# Mutating a minibinder against a Bastillevirinae flavodoxin

The target is a flavodoxin from Bastillevirinae, possibly a single domain of it, and the binder is an 81-residue minibinder. All structures and outcomes here come from computed predictions, not from measurements of affinity.

Target sequence: MTSKKKATMFVYSRKGNTAGILEPLDESYFEYIFQVDKNTIPAEVELAFNDSDVIFIGVPTYFPTYQNEPSYPAYLEVFEYVIKHLEGKTIVVFGSGRSEYALFCGAVDYLGDYLSVKNKVYKFKFEGFPKTSEQNYFKWMVEELLYAE

Starting design: MSAFEQMIEIAKKADFAPEIKKRSLDLFTAGDEGNVGKEMPPALMEIMSLVNTPKESDVFLELPEMYVKAAAQQLAEKAAQ

The two are predicted to dock like this:
């Protein structure tokens, strides 16, 4: 019998699109859950990340008008140090974007590519609010990473 | 037709970037040949990490269900030997 791996879910989702992927998920999958807002404490996130084998990071993609580079929401800047110093973890970077932009889910690519140097990274992108099929695929991914050998 | 034979046909017709097409055909061909093991889920997640449009992503969303069914069938066939 395989023991469950410890996990943190860290998601920023101001409009609810990125967090929508979580709707069918059992909270018991994760030892730590941060639905990030102004009250989220970086030191607590750092402790949770350190205790986890698998980390899920949800980042929406914002584009200022006329930029080709994705920008992060201001709250993620507070956590960038904690996130960018992760190493030796399995990480899923996921998020919502819009396909009419030049860089579909560019925040997912930016952060995922940065983290892939020292971590095992998987990416998952969707447009707008996630479809049931996207929610089901994500749930399968969570279960595979937390329970499979 | 097996689940993986169906996916091979879908992948041949899909408007994939070349690397995604090659990786998906390799994965599905291995599955069709009975190589339904622990390495398939990571391989699928790696392909999904390469997709860059909703259209590409849609092709792969039902594969976990197909994988589970194929793995169960393979286990049943092995037990009958």

The binder meets the target with its third and fourth helices. On helix 3, P41 rests against target W140 and E144, L44 against target Y137 and W140, and M48 against target F124 and Y137. Binder M45 sits among target Y122, W140, M141 and L145. Binder E46 forms a salt bridge with target K120 and leans on Y122, while binder S49 hydrogen-bonds to the backbone of target K123.

In the following loop, binder N52 hydrogen-bonds to target K125. On helix 4, P54 meets target F104 and E127, L61 lies against target F124, S133, E134 and Y137, and P64 touches target Y137 and W140. Binder D58 pairs with target K131 but is also near the like charge of target E134.

## 1. E46L and D58Y

With E46L and D58Y present, the binder's predicted hold on the target loosens sharply. The variant cannot be placed reliably, so its contacts are unknown. The mutations remove the acids that pair with target K120 and K131, but their effects cannot be separated here.

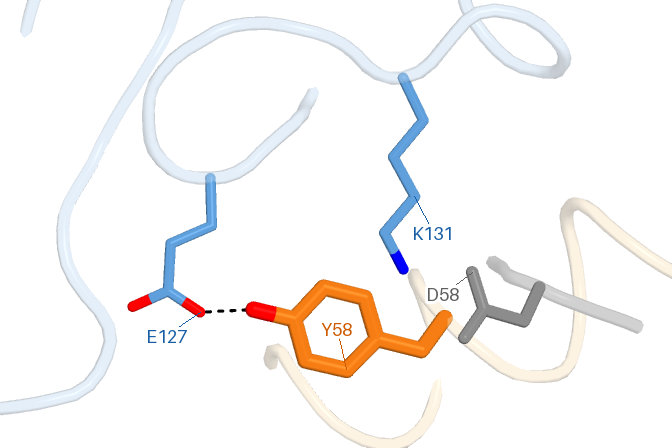
D58Y near target E127 and K131, with the old side chain in gray, the new one in orange and target residues in blue. Here and below, any dashes link polar atoms that lie close in one sampled model; the discussion ignores those that don't recur across predictions.

## 2. K38Y and M45F

With K38Y and M45F included, the binder is predicted to fall far short of the starting design. Loop position 38 makes no lasting contact with either side chain. F45 keeps the methionine's partners and adds target E144. Other contacts appear, including binder Y67 with target W140, while binder L44 loses target Y137 and binder L61 loses target F124. The rigid ring may shift the helices, though K38Y could also contribute.

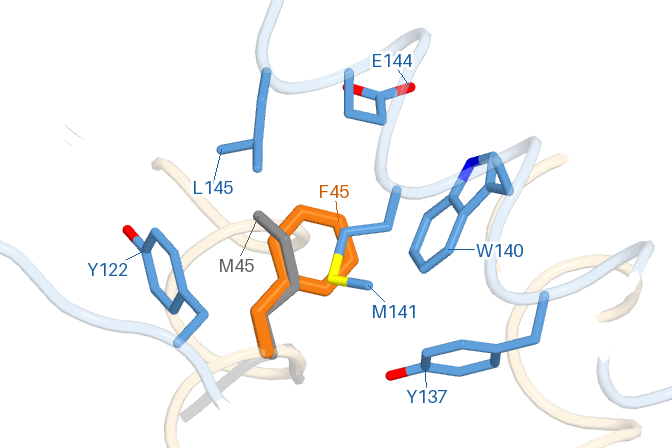
M45F among target Y122, Y137, W140, M141, E144 and L145.

## 3. S49R and T53I

The modelled interaction of the S49R and T53I variant loses much strength against the starting design. Beforehand, binder S49 bonds to the backbone of target K123, and loop residue T53 grazes target F104. Afterward, no dependable binding arrangement emerges. Arginine may be too long for a site so close to the target strand, but it is not tested alone.

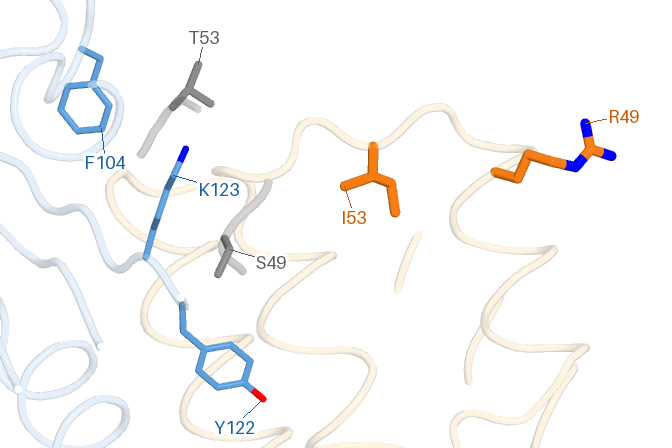
S49R and T53I laid onto the earlier pose, with target F104, Y122 and K123.

## 4. E46Y and M48F

The predicted affinity of the E46Y and M48F variant comes out far behind the starting design. Its position on the target is uncertain. Rings replace both the acid that pairs with target K120 and the flexible methionine beside target F124 and Y137, and either could fit poorly on this face of helix 3.

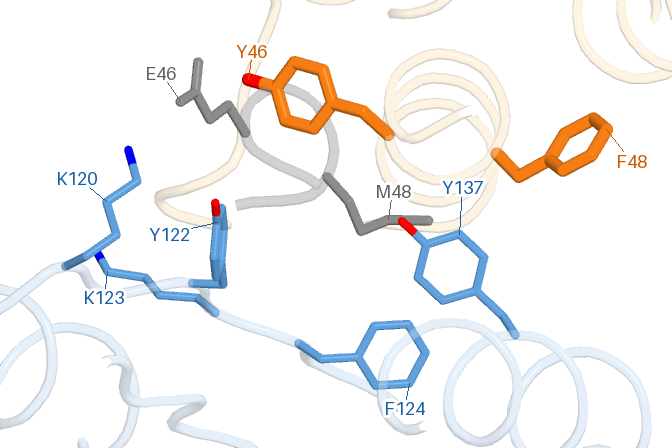
M48F and E46Y overlaid on the earlier pose, with target K120, Y122, K123, F124 and Y137.

## 5. L44F and D58V

Once L44F and D58V are present, the computed hold is much looser. Binder F44 still touches target Y137 and W140, whereas V58 gives up the salt bridge to target K131 and finds no regular partner. Binder V68 gains target W140, and binder L61 loses target S133. Extra bulk at 44 or a β-branched residue in helix 4 could be responsible.

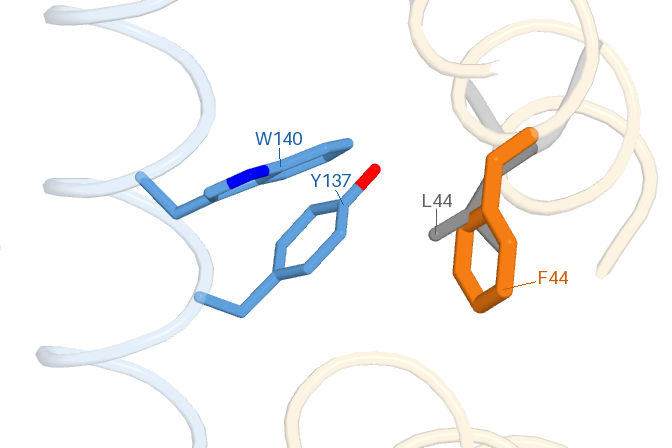
L44F beside target Y137 and W140.

## 6. E46A

As long as E46A is included, the binder is expected to underperform the starting design by a wide margin. No trustworthy complex is obtained, but this single mutation shows that position 46 matters. Alanine lacks both the charge that pairs with target K120 and the length that reaches along target Y122, and this variant does not distinguish the two.

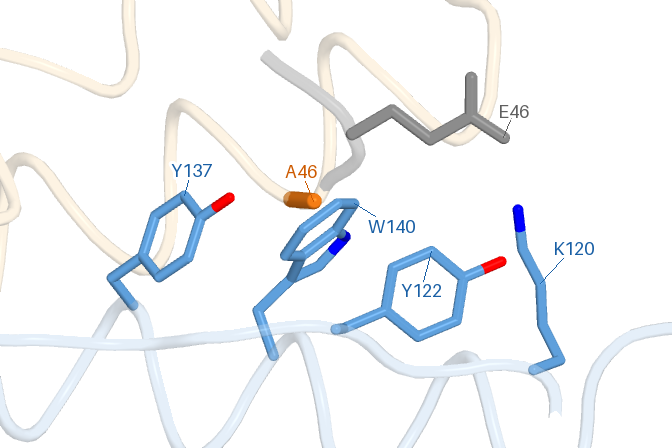
E46A laid onto the earlier pose, with target K120, Y122, Y137 and W140.

## 7. M40G

The modelled interaction of the M40G variant gains strength over the starting design, making it the best design so far. Neither residue at this helix 3 position stays in contact with the target. Elsewhere, binder V68 gains target W140 and binder L44 loses target Y137. Glycine may let the helices settle differently, though the contacts do not establish a cause. M40G is carried forward.

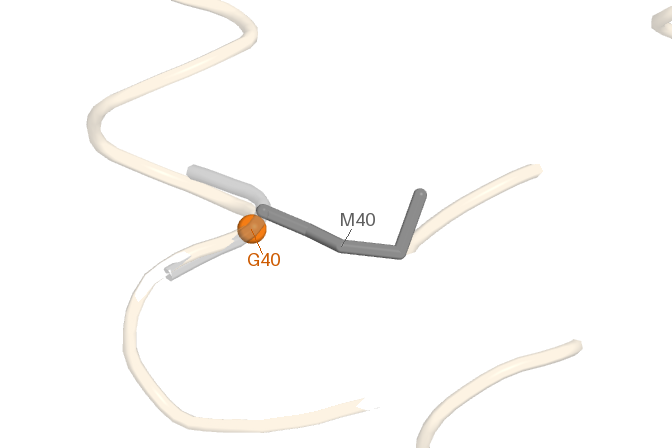
M40G, with no target residue close enough to be drawn.

## 8. P42G and N52P

The predicted affinity of the P42G and N52P variant falls far behind the best design so far. Binder position 42 only brushes target Y122, before and after. In the loop, P52 loses the asparagine's hydrogen bond to target K125 and just grazes target F104. That loss may matter, as may the altered backbone flexibility at both positions.

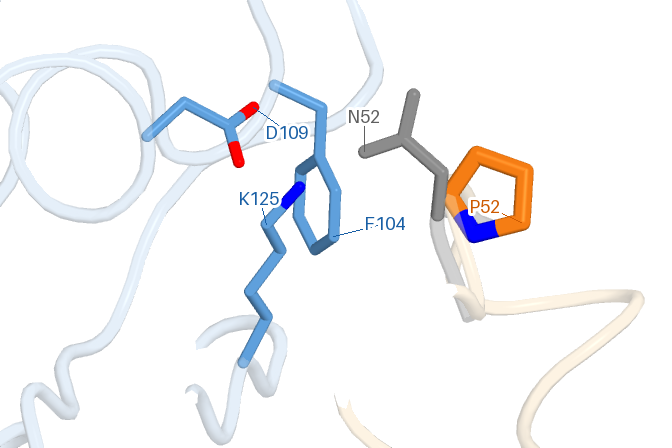
N52P near target F104, D109 and K125.

## 9. V68I

Provided V68I is present, the binder's hold is predicted to loosen. Isoleucine rests on target W140 as valine does, but along helix 4, L61 loses target F124 and D58 no longer sits near target E134. The extra carbon may nudge the helix without adding useful packing.

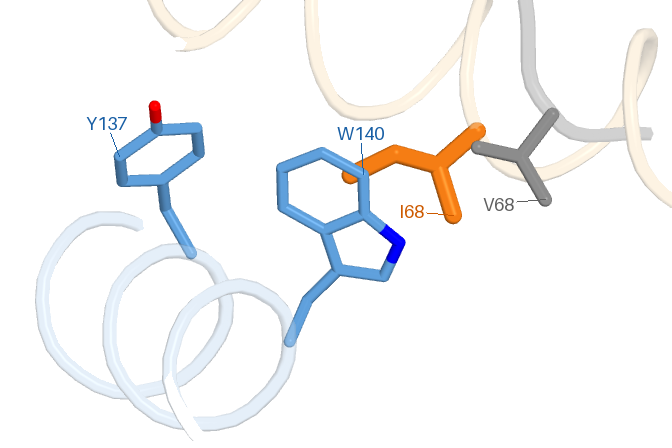
V68I beside target Y137 and W140.

## 10. P41E and S57N

With P41E and S57N included, the binder is predicted to underperform the best design so far. Binder E41 keeps the contacts with target W140 and E144 but brings a negative charge close to the latter. On helix 4, N57 hydrogen-bonds to target E134 and the backbone of K125, residues that serine hardly reaches. Repulsion at 41, or the loss of proline's rigidity, may outweigh those bonds.

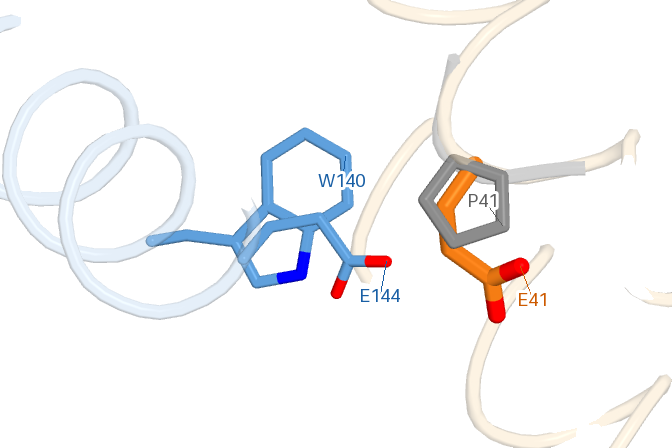
P41E beside target W140 and E144.

## 11. A17S and Q74Y

The computed interaction of the A17S and Q74Y variant keeps about the strength of the best design so far. Binder positions 17, in a loop, and 74, on helix 4, have no persistent target contact before or after, which fits the result. Neither mutation is kept.

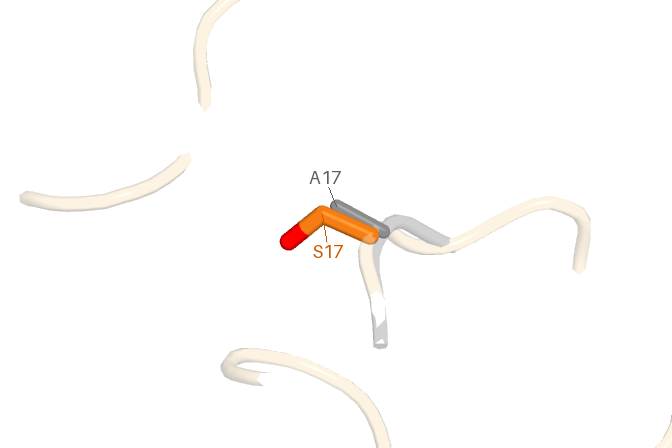
A17S, with no target residue near enough to be shown.

## 12. E33K and P64H

The predicted affinity of the E33K and P64H variant comes out ahead, and both mutations join M40G in the best design so far. Binder H64 meets target Y137 and W140 as proline does, while binder L61 loses target F124. The histidine ring may suit those aromatic neighbours better. Position 33 on helix 2 has no stable contact either way, but its charge reversal could act at a distance, so neither mutation gets sole credit.

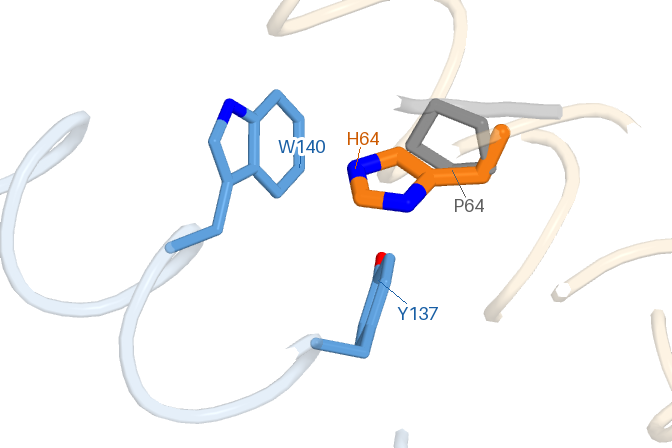
P64H beside target Y137 and W140.

## 13. D58S

With D58S present, the predicted hold stays about the same. Serine gives up the salt bridge to target K131 and also removes the like charge near target E134. These effects may cancel, or the bridge may be worth little. The binder keeps D58.

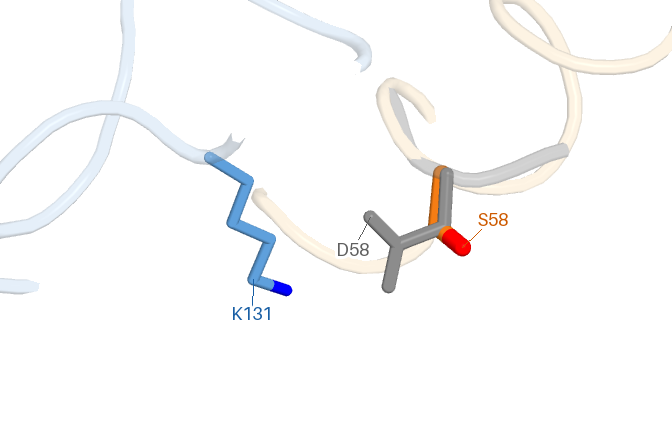
D58S near target K131.

## 14. M48W

As long as M48W is included, the binder is expected to trail the best design so far badly. Tryptophan retains target F124 and Y137 as partners, the backbone of binder L44 gains a hydrogen bond to target Y137, and binder D58 is no longer near target E134. These contacts do not explain the drop. The large ring may fit less comfortably than a flexible methionine.

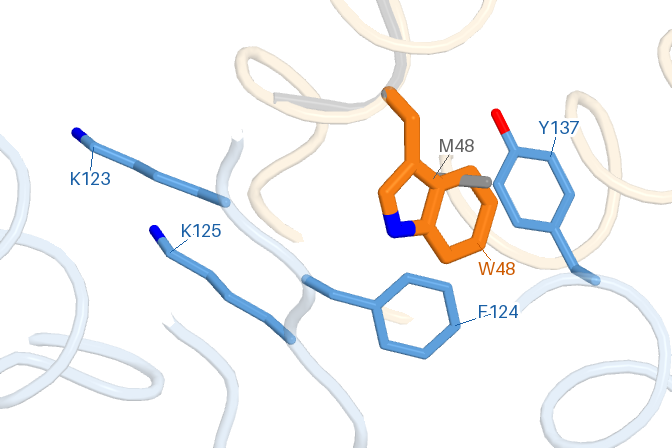
M48W among target K123, F124, K125 and Y137.

## 15. E46Q

The modelled interaction of the E46Q variant roughly matches the best design so far in strength. Glutamine loses the salt bridge to target K120 and only skims target Y122. Set beside the large loss with alanine, albeit in an earlier design, this suggests that a long polar side chain matters more here than charge. The binder keeps E46.

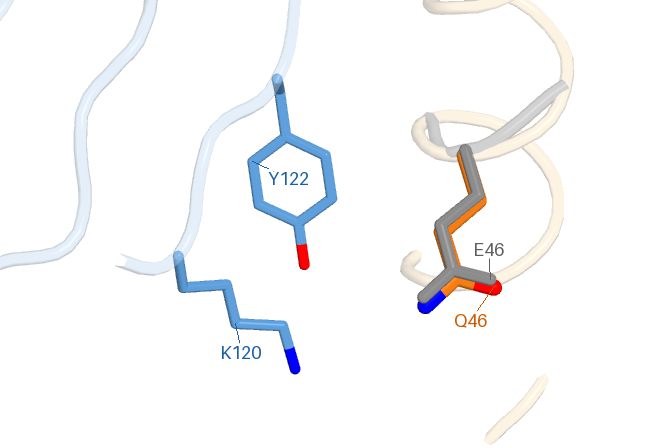
E46Q near target K120 and Y122.

## 16. L44Y and S57E

The computed affinity of the L44Y and S57E variant comes out far behind the best design so far. No reliable placement is found. Tyrosine may crowd target W140, which the leucine touches, in line with the loss in the variant containing L44F. Glutamate at binder position 57 may also repel target E134. Neither explanation is tested separately.

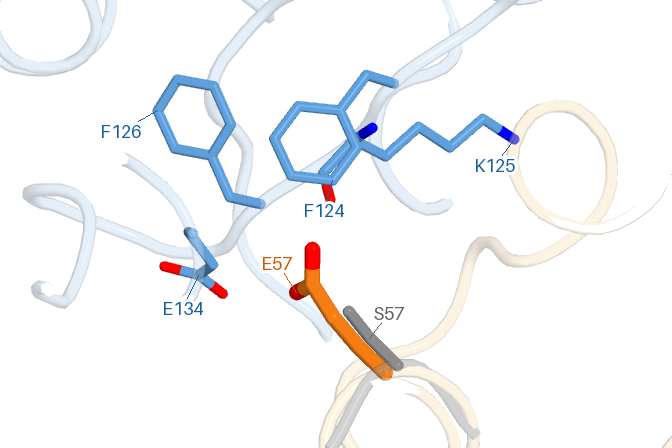
S57E overlaid on the earlier pose, with target F124, K125, F126 and E134.

## 17. S49N

Provided S49N is present, the predicted hold is essentially unchanged. Like serine, asparagine lies against target Y122 and K123 and bonds to the K123 backbone, and it adds a bond to the backbone of target V121. Binder L61 gains target E134, while binder E46 loses target Y122. The added bond may only repay the cost of shedding water. The mutation is not kept.

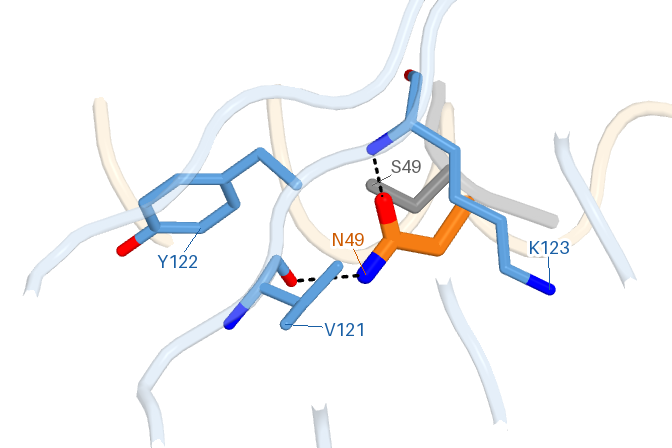
S49N beside target V121, Y122 and K123.

## 18. P54V

With P54V included, the binder is predicted to track the best design so far closely. Valine keeps the contacts with target F104 and E127 and loses the one with S99, suggesting that another compact nonpolar residue can serve at the start of helix 4. The binder keeps P54.

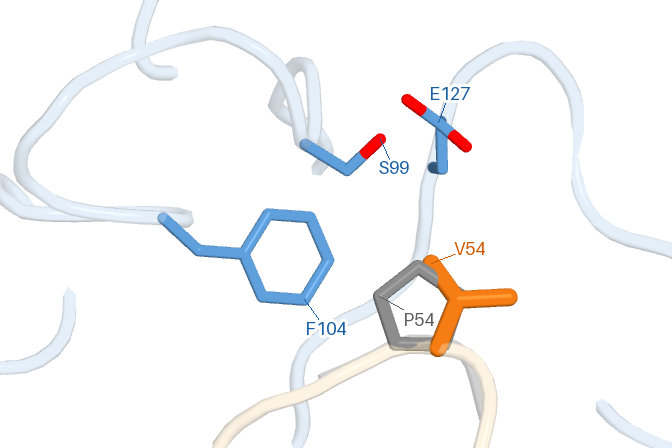
P54V near target S99, F104 and E127.

## The final design

The overall best is variant 12, which carries E33K, M40G and P64H. Its predicted binding is far better than that of the starting design, and its interface is modelled with confidence.

Final sequence: MSAFEQMIEIAKKADFAPEIKKRSLDLFTAGDKGNVGKEGPPALMEIMSLVNTPKESDVFLELHEMYVKAAAQQLAEKAAQ

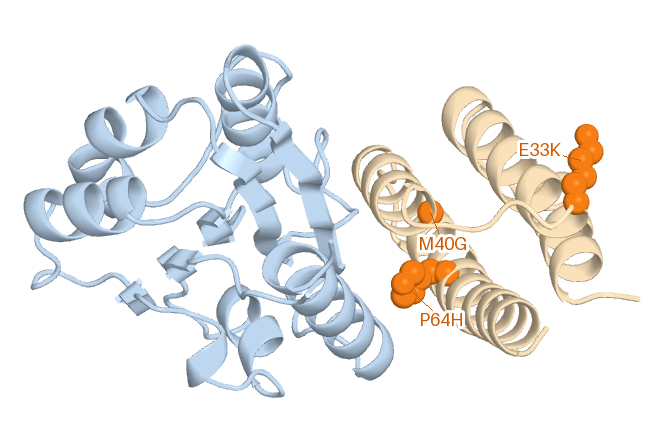
The final complex, with the target in pale blue, the binder in pale orange and the side chains that differ from the start as orange spheres.

## What this target wants from a binder

The predictions favor moderately sized nonpolar side chains over the target patch formed by Y122, F124, Y137, W140, M141 and L145. Binder P41, L44, M45 and M48 cover it from helix 3, joined by L61, V68 and the more polar H64 from helix 4. They also favor glycine at binder position 40, outside direct contact, and H64 together with K33.

Around that patch, they favor a long polar residue, glutamate or glutamine, at binder position 46, and serine or asparagine at 49 to bond to the target backbone. Proline or valine serves at 54, and the salt bridge at 58 appears dispensable. Binder N52 seems worth keeping for its bond to target K125.

The predictions argue against alanine at binder position 46, tryptophan at 48 and isoleucine at 68. Less certainly, since the evidence comes from paired mutations, they disfavor aromatic rings at 44, 45 and 46, phenylalanine at 48, arginine at 49, proline at 52, and new acids near target E134 or E144. Added bulk or extra hydrogen bonds do not by themselves improve predicted binding on this surface.